Student: The target is a Bacteroidota methylated-DNA--protein-cysteine methyltransferase: MIKTTKIETPLGEMTAAAAADGICLLEFSEGRVLTSDYEELAKLLNTTVKRGSNKHLRTLRKQLKEYFKGKRKEFSLLLVTPGTEFQKEAWNVLMKIPYGSTISYLEQAEAMKNPEAVRAVAQANSSNRIGIVIPCHRVIGSDGSLVGYGGGLKRKKWLIDHEKKYSGKAVDLDLF

The starting minibinder is: MEPLYDMTPTEAAAELTNPEGARRALEYFRRSDASGEEVQYFIVIAIIALRFLRRAGASSAGVDALREFLRELREHDRR

The two are predicted to dock like this:
Amino acid sequence: MIKTTKIETPLGEMTAAAAADGICLLEFSEGRVLTSDYEELAKLLNTTVKRGSNKHLRTLRKQLKEYFKGKRKEFSLLLVTPGTEFQKEAWNVLMKIPYGSTISYLEQAEAMKNPEAVRAVAQANSSNRIGIVIPCHRVIGSDGSLVGYGGGLKRKKWLIDHEKKYSGKAVDLDLF
Amino acid sequence: MEPLYDMTPTEAAAELTNPEGARRALEYFRRSDASGEEVQYFIVIAIIALRFLRRAGASSAGVDALREFLRELREHDRR
């Protein structure tokens, strides 16, 4: 059974969901397309969805609070990420990008040893169901443009700037 | 010295901005049987470290070890 809950953040309300094995959804609540996300997950995981909480959601809520306060730079959560092999590989690269850093879509494709697949990488990133924790906000265009984000470009910029602010000595690359 | 993946991604990137750290990582990589996952990880970390050094105006000598590491990572399957 998938449990769902709402989490308030400085960027607005988020909807979170967790199966027995881990977190499977974290996205900004926009009020209309969320039903299709639940239905898709229920089908992919062969289960049902109900409002409530579990240990995964309680842990997520705590870690998100720490993240938005600038006190948490890496998440320690069990994740459930159904998808194609290509999608899973793209999401795995996202999780390797350090807090406070960004790479380009081309650099992500290069890390997958598939540099010709930049558009497909962008599509895989847009299919990420677990925002912030799988940090698709850390990928930008080669020209520095934000390009796209499921929660909107204002939120994407905020998340990038937030991480740079708390990454140490106030330099774009001061993850060092 | 310690393998990079025993560090957080942030610590690993910091290690690679040090020329001696980049040389240790390259030596370790050459002696190890790195998995596809490990190569992918090192590529991401090396890209970020290299961008930092270039923005900081690091000398070509400070950049060369990291460039060589990244080159070997990218060519891992082509040998």
């Amino acid at each position: 059974m998938i449990k769902t809950t709402k989490i308030e953040t400085p960027l607005g309300e988020m909807t979170a969901a967790a199966a027995a094995d881990g977190i499977c959804l974290l996205e900004f609540s926009e009020g209309r397309v969320l039903t299709s996300d639940y239905e898709e997950l229920a089908k992919l995981l062969n289960t049902t969805v109900k409002r409530g909480s579990n240990k995964h959601l309680r842990t997520l809520r705590k870690q998100l609070k720490e993240y938005f306060k600038g006190k948490r730079k890496e998440f320690s959560l069990l994740l459930v990420t159904p998808g194609t092999e290509f999608q899973k590989e793209a999401w795995n690269v996202l999780m390797k990008i350090p807090y406070g850093s960004t790479i380009s879509y081309l650099e992500q494709a290069e890390a997958m040893k598939n540099p010709e697949a930049v558009r497909a990488v962008a599509q895989a990133n847009s299919s990420n169901r677990i925002g912030i924790v799988i940090p698709c906000h850390r990928v930008i265009g080669s020209d520095g443009s934000l390009v796209g984000y499921g929660g909107g470009l204002k939120r994407k910029k905020w998340l990038i700037d937030h991480e740079k602010k708390y990454s140490g000595k106030a330099v774009d690359l001061d993850l060092f | 010295m310690e393998p990079l993946y025993d560090m957080t991604p942030t610590e690993a990137a910091a290690e690679l901005t040090n020329p001696e750290g980049a040389r240790r990582a390259l030596e370790y990589f050459r002696r190890s049987d790195a998995s596809g996952e490990e190569v992918q990880y090192f590529i991401v970390i090396a890209i970020i470290a290299l961008r930092f050094l270039r923005r900081a105006g690091a000398s070509s000598a400070g950049v060369d070890a990291l460039r060589e590491f990244l080159r070997e990572l990218r060519e891992h399957d082509r040998r």

Tutor: Every structure and effect we discuss is a model's prediction, plausible but unverified by experiment.

Student: Tell me what editing the binder's tyrosine 41 to leucine and arginine 51 to lysine does to predicted affinity.

Tutor: It rises, making this the running best. Both sit on the binder's third helix. Leu41 lies against target Lys96, as tyrosine did, and Lys51 preserves arginine's salt bridge to target Glu107 and hydrogen bond to the target's Thr102 backbone. Binder Gln40 gains a hydrogen bond to the target's Ala111 backbone, but neither edit can be credited alone.

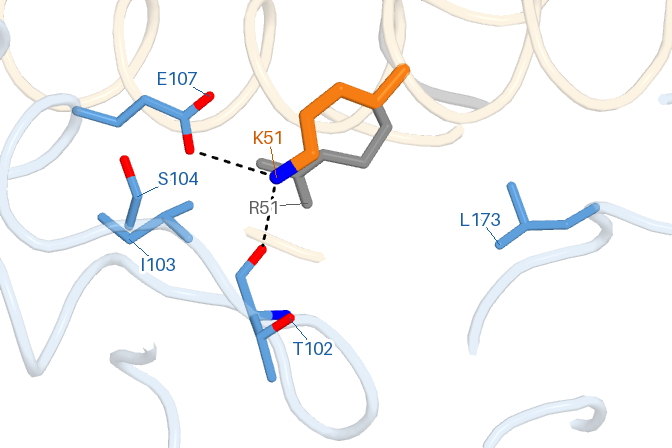
Arginine 51 to lysine near target Thr102 and Glu107, with the old side chain gray, the new one orange and target residues blue. Dashes in these pictures mark polar contacts in a single prediction; some don't hold up in repeat predictions, and the text doesn't count them.

Student: Does the isoleucine 48 to threonine variant lose predicted affinity?

Tutor: No, it gains, and becomes the running best. Thr48, on the same helix, keeps isoleucine's contacts with target Pro98 and Ser101 but gives up Ile103. Binder Thr10, Ala13 and Pro19 now reach target Tyr99, Pro98 and Leu175, respectively. The smaller side chain may let the binder settle closer.

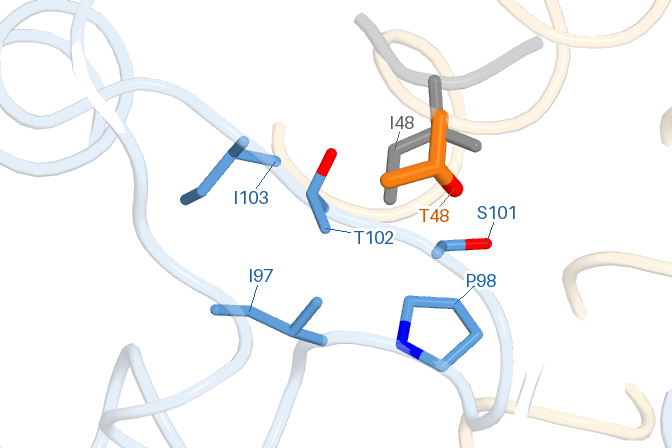
Isoleucine 48 to threonine near target Pro98, Ser101 and Ile103.

Student: Rate valine 44 to isoleucine with aspartate 77 to leucine: helps, hurts or neutral?

Tutor: Neutral in the model, so neither is kept. Ile44 adds target Val93 and Ala111 to valine's partners, Lys96 and Ile97. On the fourth helix, Leu77 meets target Ala111 and Lys113, where aspartate had no steady contact. However, binder Ile43 and Leu53 lose their contacts, perhaps cancelling the gains.

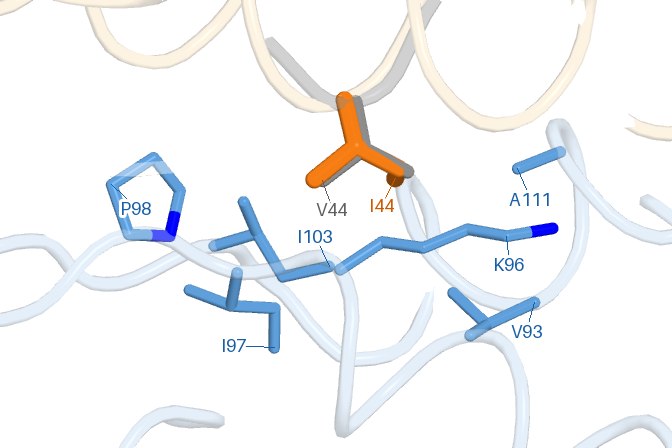
Valine 44 to isoleucine near target Val93, Lys96, Ile97 and Ala111.

Student: What do threonine 48 to isoleucine and glycine 57 to aspartate do to affinity?

Tutor: They are predicted to lower it, and are dropped. Ile48 regains target Ile103, but the contacts that arrived with threonine disappear, again suggesting that bulk here holds the binder away. Loop residue Asp57 loses glycine's faint touch on target Leu173 and may share the blame.

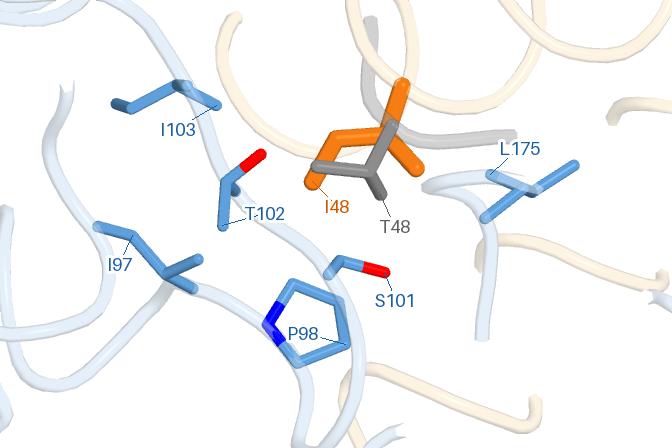
Threonine 48 to isoleucine near target Pro98, Ser101 and Ile103.

Student: Does the variant with threonine 17 to glutamate and lysine 51 to leucine lose affinity?

Tutor: Yes, heavily in the prediction, and it is discarded. The model cannot place it with confidence, so explanations are tentative. Leucine cannot form lysine's salt bridge to target Glu107, while glutamate puts a charge where the first helix grazed the target's hydrophobic Val171 and Phe176.

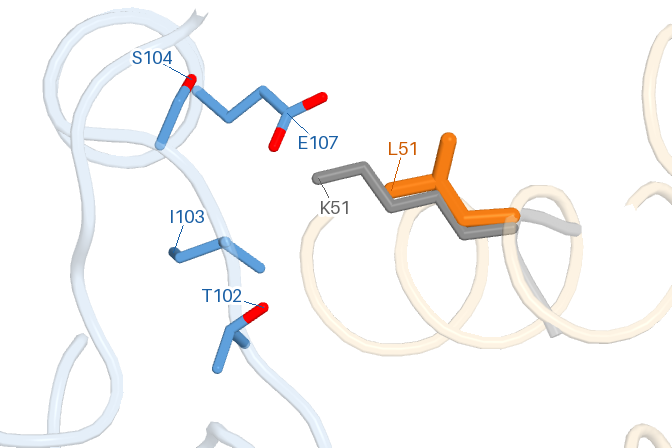
Lysine 51 to leucine, overlaid on the earlier design's pose near target Thr102 and Glu107.

Student: Do alanine 13 to phenylalanine and arginine 55 to glutamate help, hurt or make no difference?

Tutor: They help predicted binding, giving a new running best. Phe13, on the first helix, keeps alanine's contact with target Pro98 and also reaches Lys169; an aromatic ring suits both proline's ring and lysine's hydrocarbon stem. Binder position 55 has no steady target contact before or after, though its charge could matter. The gain comes despite binder Pro9, Thr10 and Ile43 losing contacts.

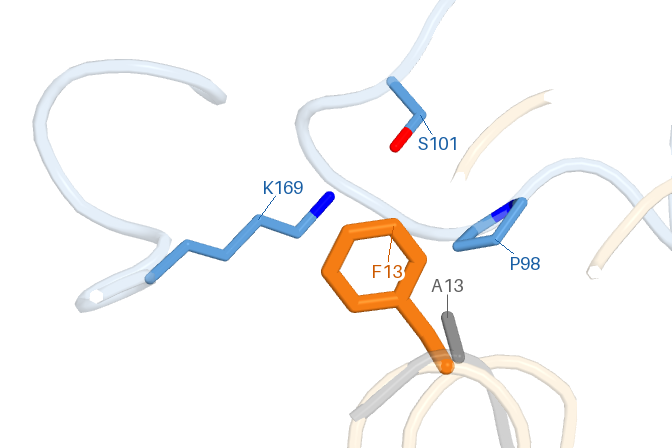
Alanine 13 to phenylalanine near target Pro98 and Lys169.

Student: Tell me what threonine 48 to valine and lysine 51 to arginine do to affinity.

Tutor: They leave the prediction about the same, so the running best stands. Valine, similar in size to threonine, touches the same target Pro98 and Ser101, suggesting that size matters more than the hydroxyl. Arg51 keeps the bridge to target Glu107 and restores the bond to the Thr102 backbone, which had lapsed.

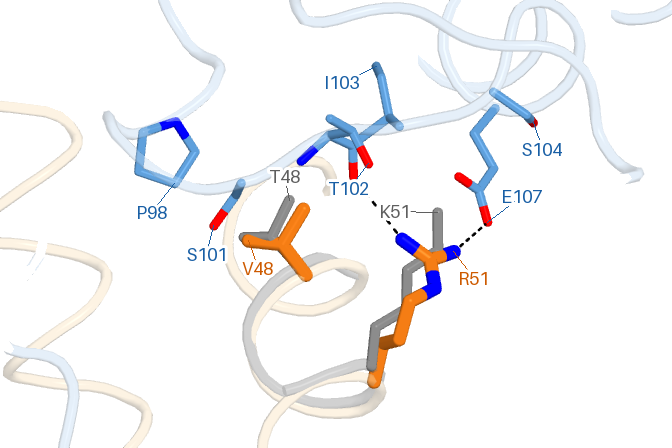
Threonine 48 to valine and lysine 51 to arginine near target Pro98, Ser101, Thr102 and Glu107.

Student: Does alanine 56 to serine cost any affinity?

Tutor: No, predicted affinity is preserved, and the running best stays. Either residue only brushes target Val171 and Leu173, so a hydroxyl here probably has little to gain or disturb.

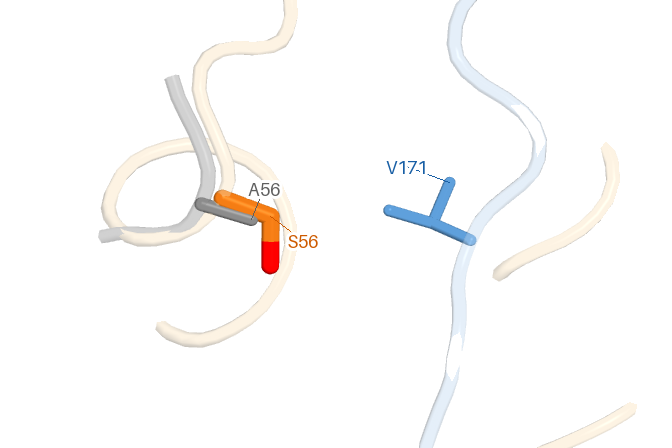
Alanine 56 to serine near target Val171.

Student: How would you rate proline 9 to isoleucine with glutamine 40 to tryptophan?

Tutor: The pair hurts predicted binding badly and is dropped. Ile9 adds target Pro98 to proline's contact with Lys96. Gln40 was hydrogen-bonded to target Glu89, Lys96 and the Ala111 backbone, whereas tryptophan merely rests against Glu89 and Val93. Binder Glu37 also loses its bond to target Asn92. Breaking this polar network is the likelier cause.

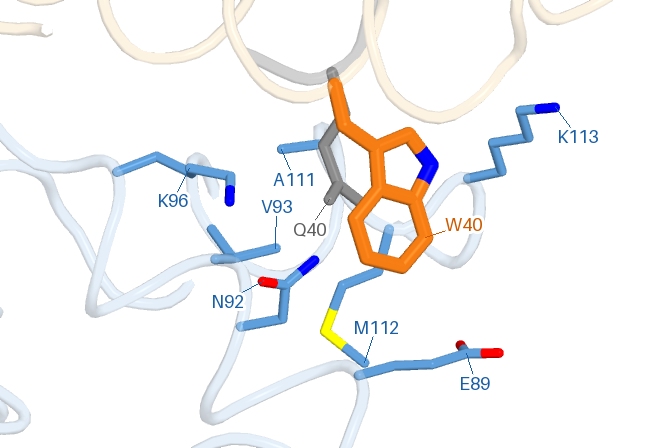
Glutamine 40 to tryptophan near target Glu89, Val93, Lys96 and Ala111.

Student: What happens to affinity with glutamine 40 to aspartate and aspartate 77 to tryptophan?

Tutor: It falls in the model, so neither is kept. Asp40, shorter and lacking glutamine's hydrogen-bond donor, only skims target Lys96, and binder Glu37 loses its links to target Asn92 and Lys96. Trp77 extends aspartate's contact with target Lys113 to Glu110 and Ala111, apparently without compensating.

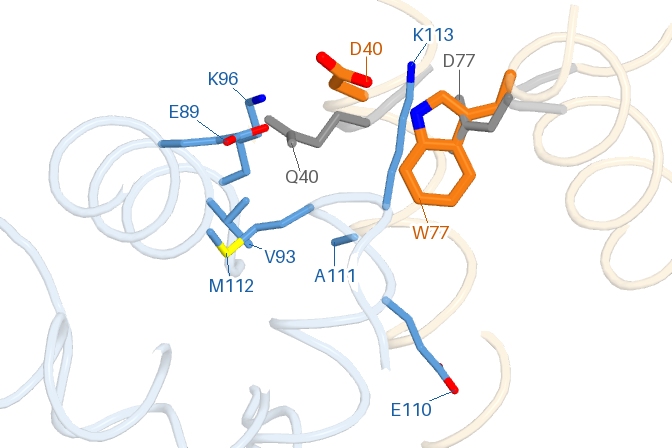
Glutamine 40 to aspartate and aspartate 77 to tryptophan near target Lys96, Glu110, Ala111 and Lys113.

Student: Does the variant with glutamine 40 to lysine and isoleucine 47 to alanine lose affinity?

Tutor: Yes, the predicted loss is large, and it is discarded. Lys40 forfeits glutamine's hydrogen bonds and hardly reaches target Lys96, whose like charge may repel it. Ala47 loses isoleucine's contact with target Glu107, and binder Thr48 comes away from target Pro98 and Ser101. Either edit could be responsible.

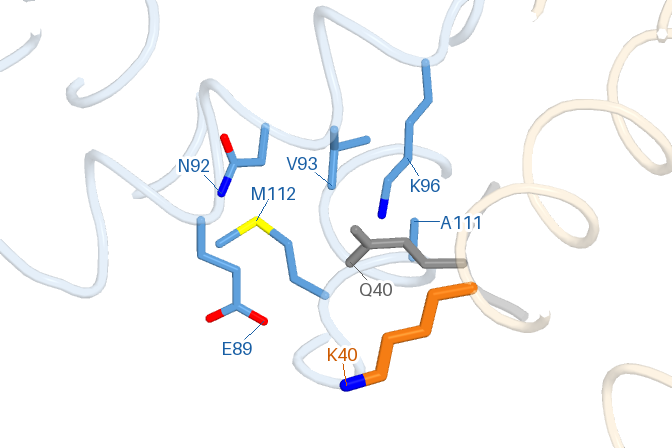
Glutamine 40 to lysine near target Glu89, Asn92 and Lys96.

Student: Rate lysine 51 to glutamine with aspartate 77 to glycine.

Tutor: Neutral in the model; the running best is unchanged. Gln51 loses the bridge to target Glu107 and just grazes Thr102. Gly77 lets go of target Lys113, though the backbone of binder His76 now bonds to it. The salt bridge therefore seems dispensable, at least in this combination.

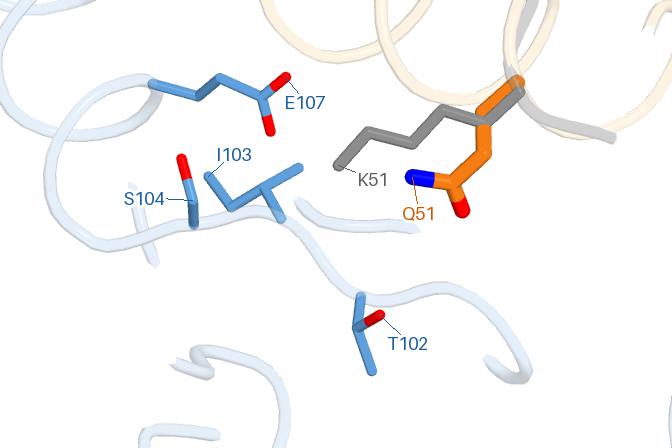
Lysine 51 to glutamine near target Thr102 and Glu107.

Student: Tell me how leucine 41 to glutamate and lysine 51 to serine affect affinity.

Tutor: They lower it in the prediction and are dropped. Glu41 lies against target Lys96, as leucine did, without forming a salt bridge. Ser51 loses target Glu107 and makes no steady contact. Since glutamine was tolerated there, serine may be too short, or position 41 may prefer a hydrophobic residue.

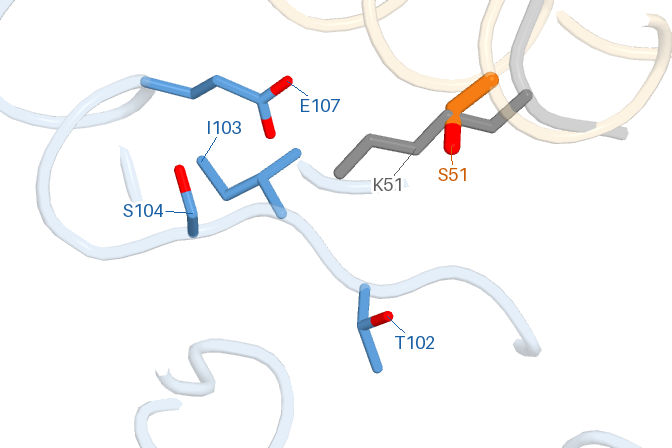
Lysine 51 to serine near target Thr102 and Glu107.

Student: Is affinity lost with aspartate 33 to glutamate and arginine 54 to glutamate?

Tutor: No, it is predicted to hold, and the running best stays. Binder position 33, in a loop, and 54, on the third helix, make no steady target contact before or after, which probably explains why even a charge reversal is tolerated.

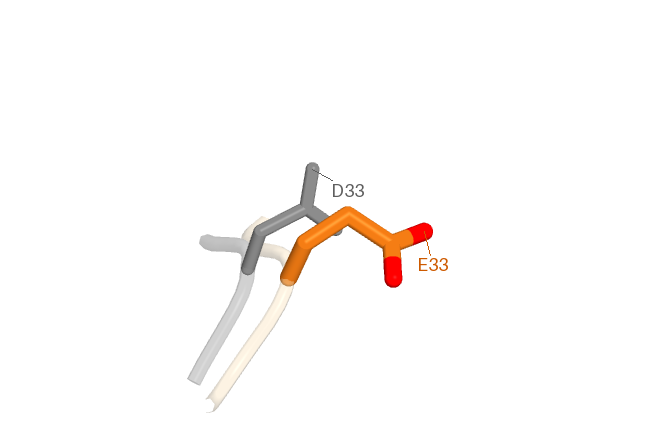
Aspartate 33 to glutamate, with no target residue close enough to draw.

Student: Rate phenylalanine 69 to leucine with aspartate 77 to leucine.

Tutor: The pair helps predicted binding and becomes the running best. Binder position 69, on the fourth helix, has no steady target contact either way. Leu77 touches target Lys113, as aspartate did, and binder Gln40 gains a bond to target Asn92. These contacts explain little, and Leu77 earlier brought no gain alongside Ile44, so the credit is uncertain.

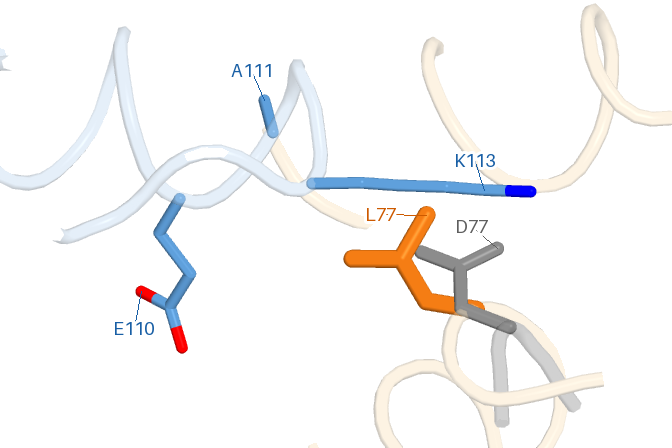
Aspartate 77 to leucine near target Glu110, Ala111 and Lys113.

Student: Which design is best overall?

Tutor: That last variant, predicted to bind far better than the start, with a confidently modelled interface. It carries Phe13, Leu41, Thr48, Lys51, Glu55, Leu69 and Leu77: MEPLYDMTPTEAFAELTNPEGARRALEYFRRSDASGEEVQLFIVIAITALKFLREAGASSAGVDALRELLRELREHLRR

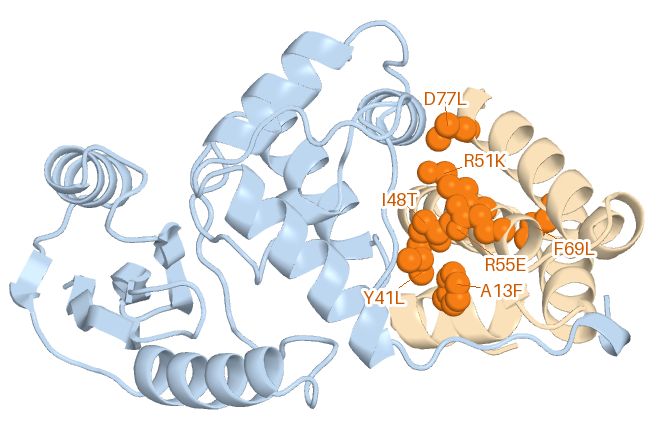
The final complex, with the target pale blue, the binder pale orange and side chains that differ from the start as orange spheres.

Student: What does this target want from a binder?

Tutor: The predictions favor an interface built on the binder's third helix. Gln40 appears central, bonding to target Asn92, Lys96 and the Ala111 backbone, with binder Glu37 in support. Hydrophobic residues at binder positions 41, 43, 44, 45 and 47 cover target Lys96, Ile97, Pro98, Glu107 and Ala111. Position 48 favors threonine or similarly compact valine, and 51 a long polar side chain near target Glu107. At the edges, the best design sets binder Phe13 against target Pro98 and Lys169, Phe52 and Leu53 against target Val171, and Leu77 against target Lys113.

The predictions discourage isoleucine at binder position 48 and, on evidence from paired edits only, replacing Gln40, trimming Ile47, putting glutamate at 17 or 41, or using leucine or serine at 51.